Designing a minibinder for a TerB family tellurite resistance protein

The target is a TerB family tellurite resistance protein from Flavobacteriales.

Target sequence: MSFIDALYSGDHAKAKSHIRNLVRIACADGNIDDAEFKLLLRIARKYEIDEDMVQDIIKNVDSLPFTPPSSKEERYVQLWNLGRMVMADGVKDPDELSKISRFAIGLGFKAEMVPGLVDEVIGIVEAKSYEDDAIDAITKYIKSH

Starting binder sequence: SIEIYKEIFEILLKIAKSALKNGANSEDIEWHKGQYESMEEIVDKNPDNKEFKELLQEYRSVLKEMIKAQ

Folding the sequences together gives this model.
């Protein structure tokens, strides 16, 4: 179930949990830069999680448990959607690889997998694939790795 | 990327320290063991990188404390 599906089905707590994990990863070094904060706010607003809640999560990040994602397929779809959001701002950001890599760790991918997986996701996003085609491509990548 | 792996190691270390502080359960510990093995592979492929070795050893120390506290 995607973040969008979770929100519309009333599964708002699951969406909050995923935002919390991404906030934890973004705050891993004790800092969030302005671009990361704006991205987190944009993601949170899509799921009707307001800025006050994001600020509260940031303030209390050390007291919150890490909650691993529930399935592989959910992780892949979420990483692709986060990649789309990072790349959709219209400005080519040299840190796109770093940002998507941070989110991959937050979604539970092992460190050794991350650079290859992120390159694959970036390629899928650049190809402007529809969701069904993107999921098929991610699935094929996973089976061969 | 060598620079991206350094950043990933630093993120993983911070997550591990938070898990130790907040009380890691057995599922958390298994997750961190898997990440440790993945970090080892990266360090083995980059034997001249002193900083990776230092980060790996610090991560291992935090993981040992998580297991001990359980």
């Amino acid at each position: 179930m995607s973040f969008i599906d979770a929100l519309y089905s009333g599964d708002h707590a699951k969406a909050k949990s995923h935002i919390r994990n991404l906030v934890r990863i973004a705050c891993a070094d004790g800092n969030i830069d302005d671009a990361e904060f704006k991205l987190l706010l944009r993601i949170a607003r899509k799921y009707e999680i307001d800025e006050d809640m994001v600020q509260d999560i940031i303030k209390n990040v050390d007291s919150l448990p890490f909650t691993p994602p529930s399935s592989k397929e959910e992780r892949y779809v979420q990483l692709w959607n986060l990649g789309r959001m990072v790349m959709a701002d219209g400005v080519k950001d040299p840190d796109e690889l770093s940002k998507i890599s941070r989110f991959a760790i937050g979604l539970g991918f092992k460190a050794e997998m991350v650079p290859g997986l992120v390159d694959e996701v970036i390629g899928i996003v650049e190809a402007k694939s529809y969701e069904d085609d993107a999921i098929d491509a991610i699935t094929k990548y996973i089976k061969s790795h | 990327s060598i620079e991206i792996y350094k950043e990933i190691f630093e993120i993983l270390l911070k997550i591990a320290k938070s898990a130790l502080k907040n009380g890691a359960n057995s599922e958390d510990i298994e997750w961190h063991k898997g990440q440790y093995e993945s970090m080892e592979e990266i360090v083995d492929k980059n034997p001249d990188n002193k900083e990776f070795k230092e980060l790996l050893q610090e991560y291992r120390s935090v993981l040992k404390e998580m297991i001990k506290a359980q």

All structures and binding outcomes here are computer predictions, not measurements.

1. In the starting binder, the first template, Ile15 rests against target Ile25. What does I15F do? The mutant ranks lower and is set aside. Phe15 reaches target Ile25, Ala28 and Ile105, but binder Lys14 loses its hold on Ala28. In these surroundings, the ring may displace useful packing.

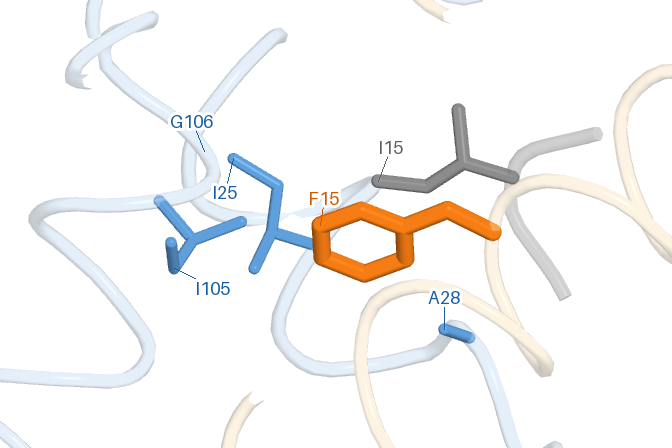
I15F beside target Ile25, Ala28 and Ile105, with the old side chain gray, the new one orange and target residues blue. Dashes in these pictures mark polar contacts in a single prediction; a bond that most other predictions lack is treated as absent in the text.

2. Binder Ile8 sits against target Ile105, Ala111 and Val114, while Leu12 grazes Ile105 and Ala111. How does I8M+L12Q fare? The calculation disfavors it and finds no reliable binding arrangement. A more flexible chain and a polar amide may suit this hydrophobic patch poorly, though their effects cannot be separated.

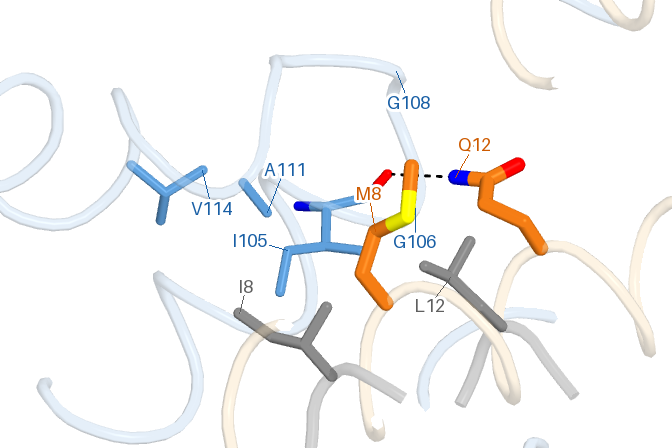
I8M+L12Q near target Ile105, Ala111 and Val114.

3. Binder Glu7 hydrogen-bonds to target Ser98. Gln35 bonds to the backbone of target Phe109 and Ala111 and leans on Lys110. What follows from E7D+Q35V? The mutant ranks far lower, and its placement is uncertain. Valine's side chain cannot form hydrogen bonds and aspartate has less reach than glutamate, so either could be responsible.

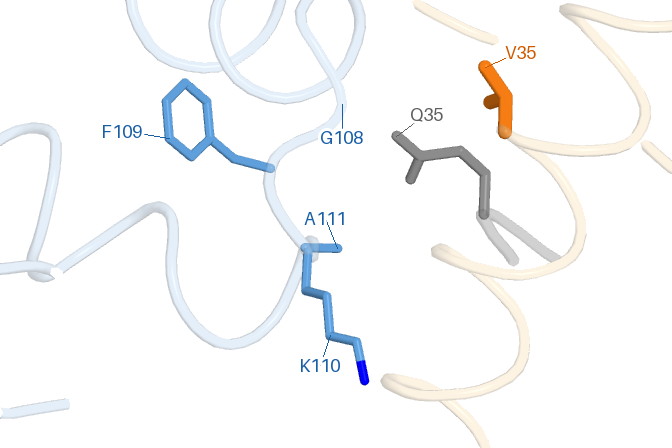
Q35V beside target Phe109, Lys110 and Ala111.

4. On the binder's second helix, Trp31 lies against target Phe66, and Glu41 is near the similarly charged target Glu112. What about W31F+E41K? The modelled interaction gets stronger, and this mutant becomes the template. Lys41 forms a salt bridge with Glu112, while Phe31 only brushes target Ile105 and Gly108. Turning repulsion into attraction is a plausible reason, but neither mutation is tested alone.

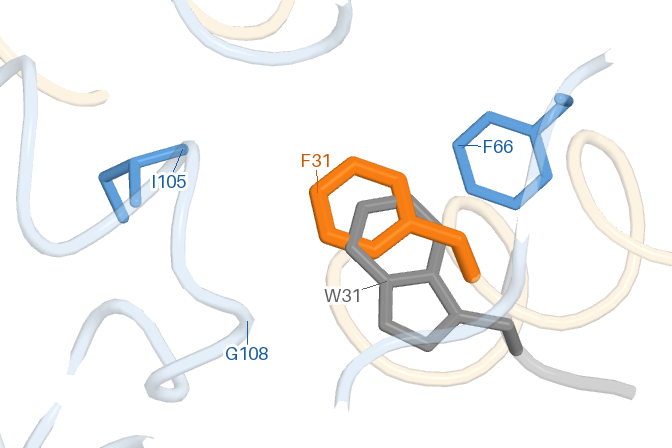
W31F among target Phe66, Ile105 and Gly108.

5. Binder Glu7 bonds to target Ser98, and Lys41 pairs with target Glu112. Ser38 touches target Lys110 and Glu112 and bonds to the backbone of Ala111 and Glu112. Where does E7N+S38N+K41N rank? It falls far below the template, with no dependable docked structure. Asparagine cannot form the salt bridge at 41 and may be too large at 38.

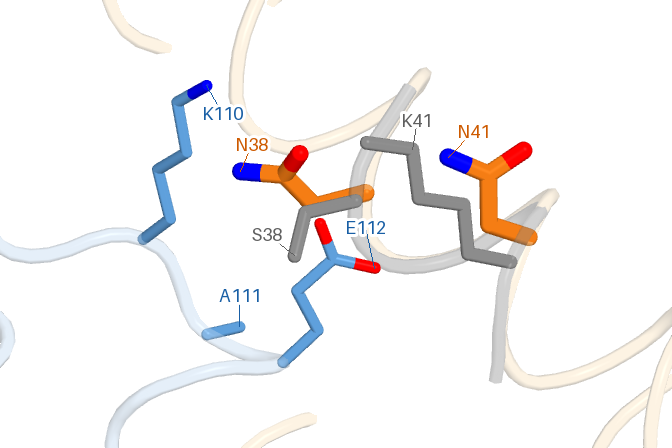
S38N+K41N near target Lys110, Ala111 and Glu112.

6. Binder Ser38 nestles against the target's Lys110 to Glu112 stretch, bonding to its backbone. What is the effect of S38H alone? It is predicted to be very harmful, and the binder cannot be placed with confidence. The helix probably passes so close to the target here that a hydroxyl fits where an imidazole ring does not.

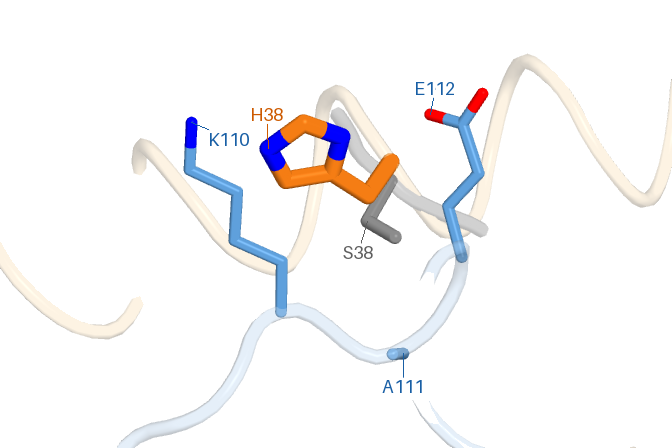
S38H beside target Lys110, Ala111 and Glu112.

7. Binder Ile4 touches target Pro115, Ile11 touches Arg102, and Asp28 just reaches Arg24 and Phe66. How does I4R+I11F+D28E compare? It ranks higher and takes over as the template. Arg4 stays against Pro115, bonds to its backbone and forms a salt bridge with target Asp119. Phe11 covers target Ile25, Arg102 and Ile105, while Glu28 pairs with Arg24 and rests on Phe66. Each larger side chain seems to reach complementary partners, though the credit cannot be divided.

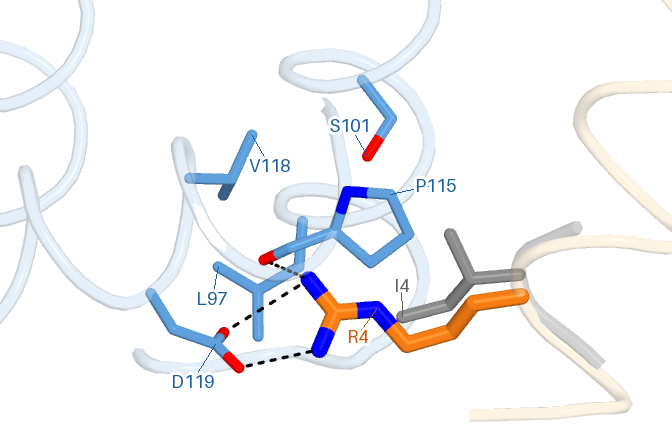
I4R near target Pro115, Val118 and Asp119.

8. Binder Leu12 contacts target Ile105, while Gln35 touches Lys110 and bonds to the Phe109 and Ala111 backbone. What comes of L12E+Q35R? The calculation strongly disfavors it. Glu12 still meets Ile105, and Arg35 keeps only the bond to Phe109, while binder Phe31 picks up target Pro69. Placing a charge against a hydrophobic residue and giving up the Ala111 bond are both likely costs.

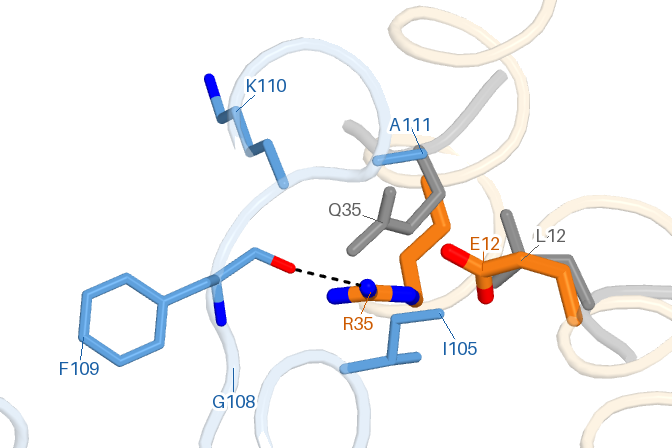
Q35R+L12E near target Ile105, Phe109, Lys110 and Ala111.

9. Binder Glu27 lies on target Pro68, Phe31 lies on Phe66, and Gln35 holds the Phe109 and Ala111 backbone. What happens with E27K+F31A+Q35M? The modelled interaction gets much weaker. Lys27 and Ala31 make no lasting contact, and Met35 settles on target Ile105 and Gly108 without hydrogen bonds. The second helix appears to lose both aromatic packing and a polar anchor.

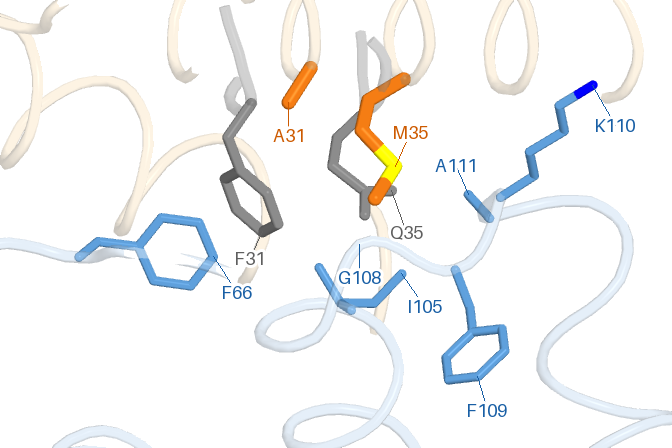
Q35M+F31A near target Phe66, Ile105, Gly108 and Ala111.

10. In the present template, binder Ile15 contacts target Ala28. What does I15F do here? The mutant ranks higher and is the new template. Phe15 lies among target Arg24, Ile25, Ala28 and Phe66, and binder Phe31 gains Pro68. The same mutation ranked lower in the starting binder, so mutations adopted since then, perhaps at nearby positions 11, 28 and 31, probably let the ring sit differently.

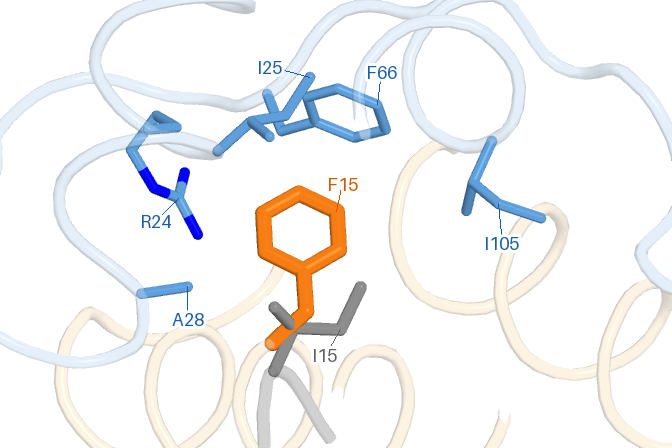
I15F among target Arg24, Ile25, Ala28 and Phe66.

11. Binder Arg4 touches target Pro115, bonds to its backbone and pairs with Asp119. Gln35 contacts target Ile105 and Lys110 and bonds to Phe109 and Ala111. How does R4K+Q35N do? It is disfavored by the calculation. Lys4 keeps the salt bridge but drops the backbone bond, and Asn35 retains only the bond to Ala111. Binder Ser18 gains target Ala28, but Leu12 and Ser38 lose packing. Similar chemistry with less reach seems insufficient at one or both positions.

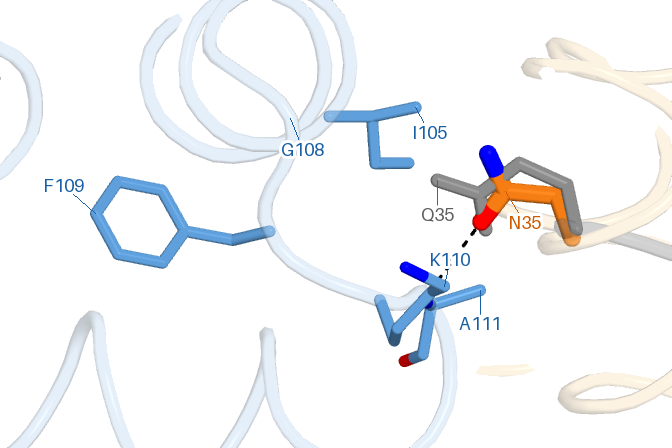
Q35N near target Ile105, Phe109, Lys110 and Ala111.

12. Binder Arg4 pairs with target Asp119, Glu28 pairs with Arg24, and Phe31 contacts Phe66, Pro68, Ile105 and Gly108. What is predicted for R4E+E28Q+F31W? It ranks far lower. Glu4 puts a negative charge beside Asp119, Gln28 keeps Phe66 but has no salt bridge, and Trp31 meets only Phe66 and Ile105. Although binder Phe11 gains target Ala28, the spoiled charge pairing probably outweighs it.

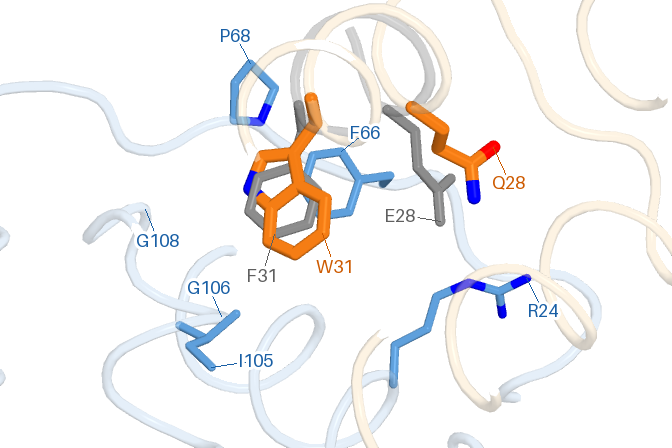
F31W+E28Q near target Arg24, Phe66, Pro68 and Ile105.

13. Binder Ser1 skims target Pro115, Ala19 skims Arg24, and Ile42 rests on Glu112. What does S1V+A19Y+I42N bring? The modelled interaction weakens. Tyr19 lies against Arg24, while Val1 and Asn42 have no stable partner. Some contacts appear elsewhere, but binder Glu28 loses its salt bridge to Arg24, Leu12 leaves target Ile105, and Asn22 leaves Asp62. The tyrosine may disturb Arg24, though losing Ile42 could matter too.

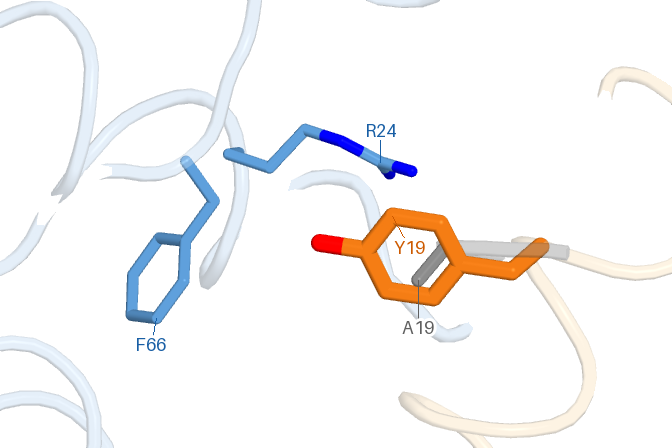
A19Y beside target Arg24 and Phe66.

14. Binder Asn22 touches target Asp62. How does N22K compare? It ranks about level with the template, which is retained. Lys22 stretches along target Arg24, Asp62, Ser63 and Leu64 and bonds to the Leu64 backbone. Repulsion from the positive Arg24 may cancel what these contacts add.

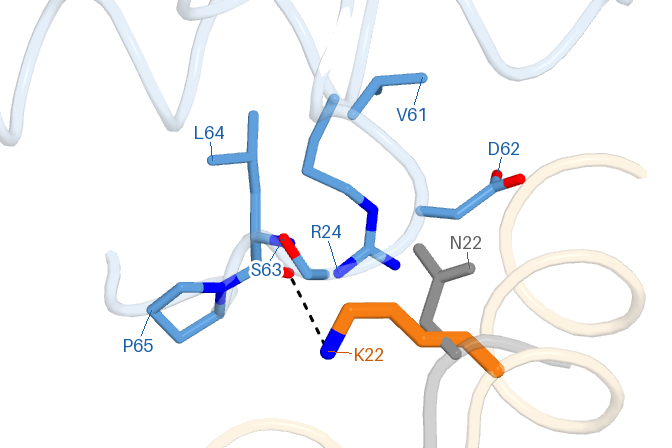
N22K near target Arg24, Asp62, Ser63 and Leu64.

15. Binder Ser18 lightly contacts target Arg24 and Ala28. What is the result of S18N? The mutation is predicted to be harmless but no real help, so the template stands. Asn18 only grazes Arg24, suggesting that neither polar residue contributes much here.

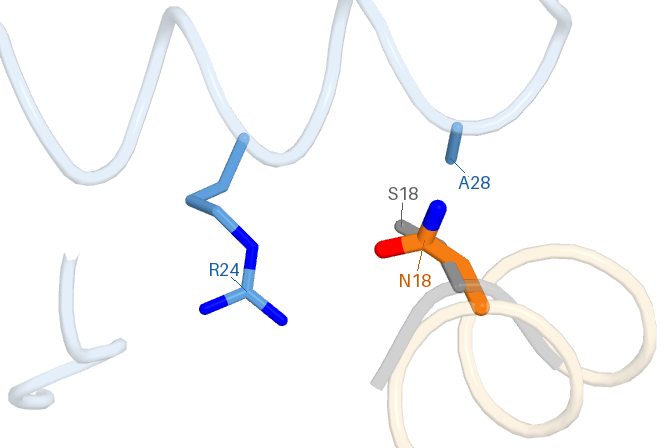
S18N beside target Arg24 and Ala28.

16. Binder Ile8 contacts target Ile105, Ala111, Val114 and Pro115. Phe31 spans target Phe66, Pro68, Ile105 and Gly108, and Ser38 bonds to the Ala111 and Glu112 backbone. Where does I8V+F31I+S38F land? The calculation puts it far lower. Val8 keeps only Ile105, Ile31 keeps Pro68 and Gly108, and Phe38 presses on Ala111 and Glu112 without bonding. Despite gains elsewhere, binder Arg4 and Tyr5 lose their polar links to the target. Smaller hydrophobic residues and a bulky ring at 38 may together shift the binder.

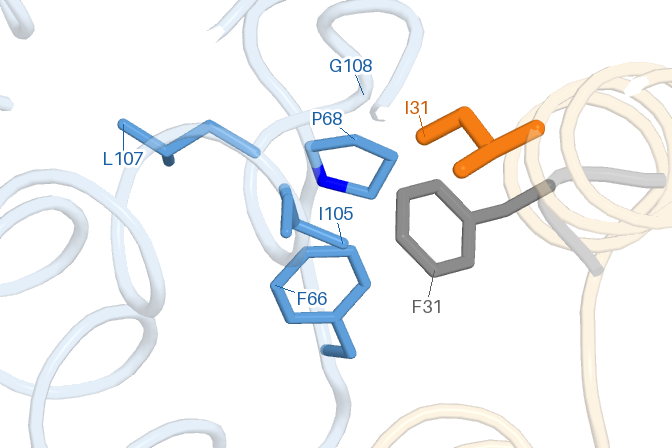
F31I among target Phe66, Pro68, Ile105 and Gly108.

17. Binder Arg4 engages target Pro115 and Asp119, and Phe15 contacts Arg24, Ile25, Ala28 and Phe66. How does R4A+F15M fare? The pair is predicted to be harmful and is not kept. Ala4 merely touches Pro115, and Met15 hardly reaches target Ile25 and Ile105. Binder Asn25 gains a bond to the Phe66 backbone, but Phe31 loses Pro68. Losing the salt bridge, the aromatic packing or both probably explains the drop.

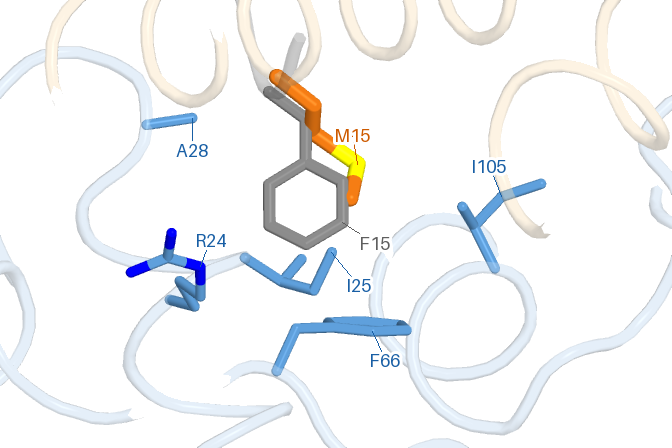
F15M near target Arg24, Ile25, Ala28 and Phe66.

The best design is mutant 10, which carries I4R+I11F+I15F+D28E+W31F+E41K. It ranks far higher than the starting binder, and its interface is predicted with confidence.

Final binder sequence: SIERYKEIFEFLLKFAKSALKNGANSEEIEFHKGQYESMEKIVDKNPDNKEFKELLQEYRSVLKEMIKAQ

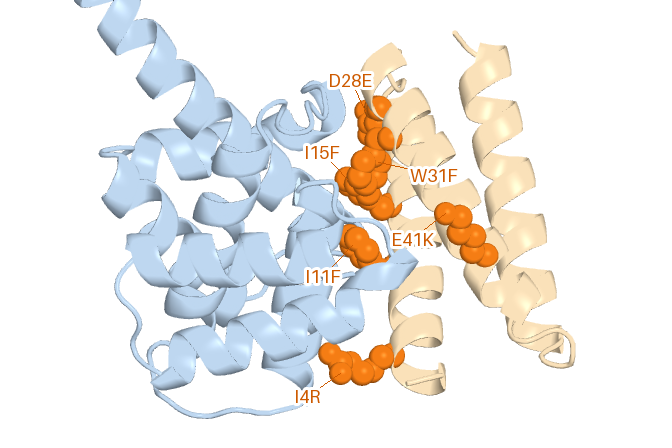
The final complex, with the target pale blue, the binder pale orange and side chains that differ from the start as orange spheres.

For this target, the predictions favor a hydrophobic center spread over two binder helices. Ile8 and Leu12 meet target Ile105, with Ile8 extending to Ala111, Val114 and Pro115. Phenylalanines at binder positions 11, 15 and 31 together cover target Ile25, Ala28, Phe66, Pro68 and Ile105, although Phe15 is favored only once the other adopted mutations are present.

Along the target's Phe109 to Glu112 backbone, the predictions favor glutamine at binder position 35 and a small serine at 38, both forming hydrogen bonds. Around the center they favor long side chains of complementary charge: binder Arg4 for target Asp119, Glu28 for Arg24, and Lys41 for Glu112. Binder positions 18 and 22 tolerate the polar replacements tried.

The predictions disfavor bulk at binder position 38, most clearly histidine. They also disfavor mutants that replace Gln35, make position 12 polar, shrink the central hydrophobic residues or break the charge pairs, though that evidence comes from combined mutations and is less certain for any single position.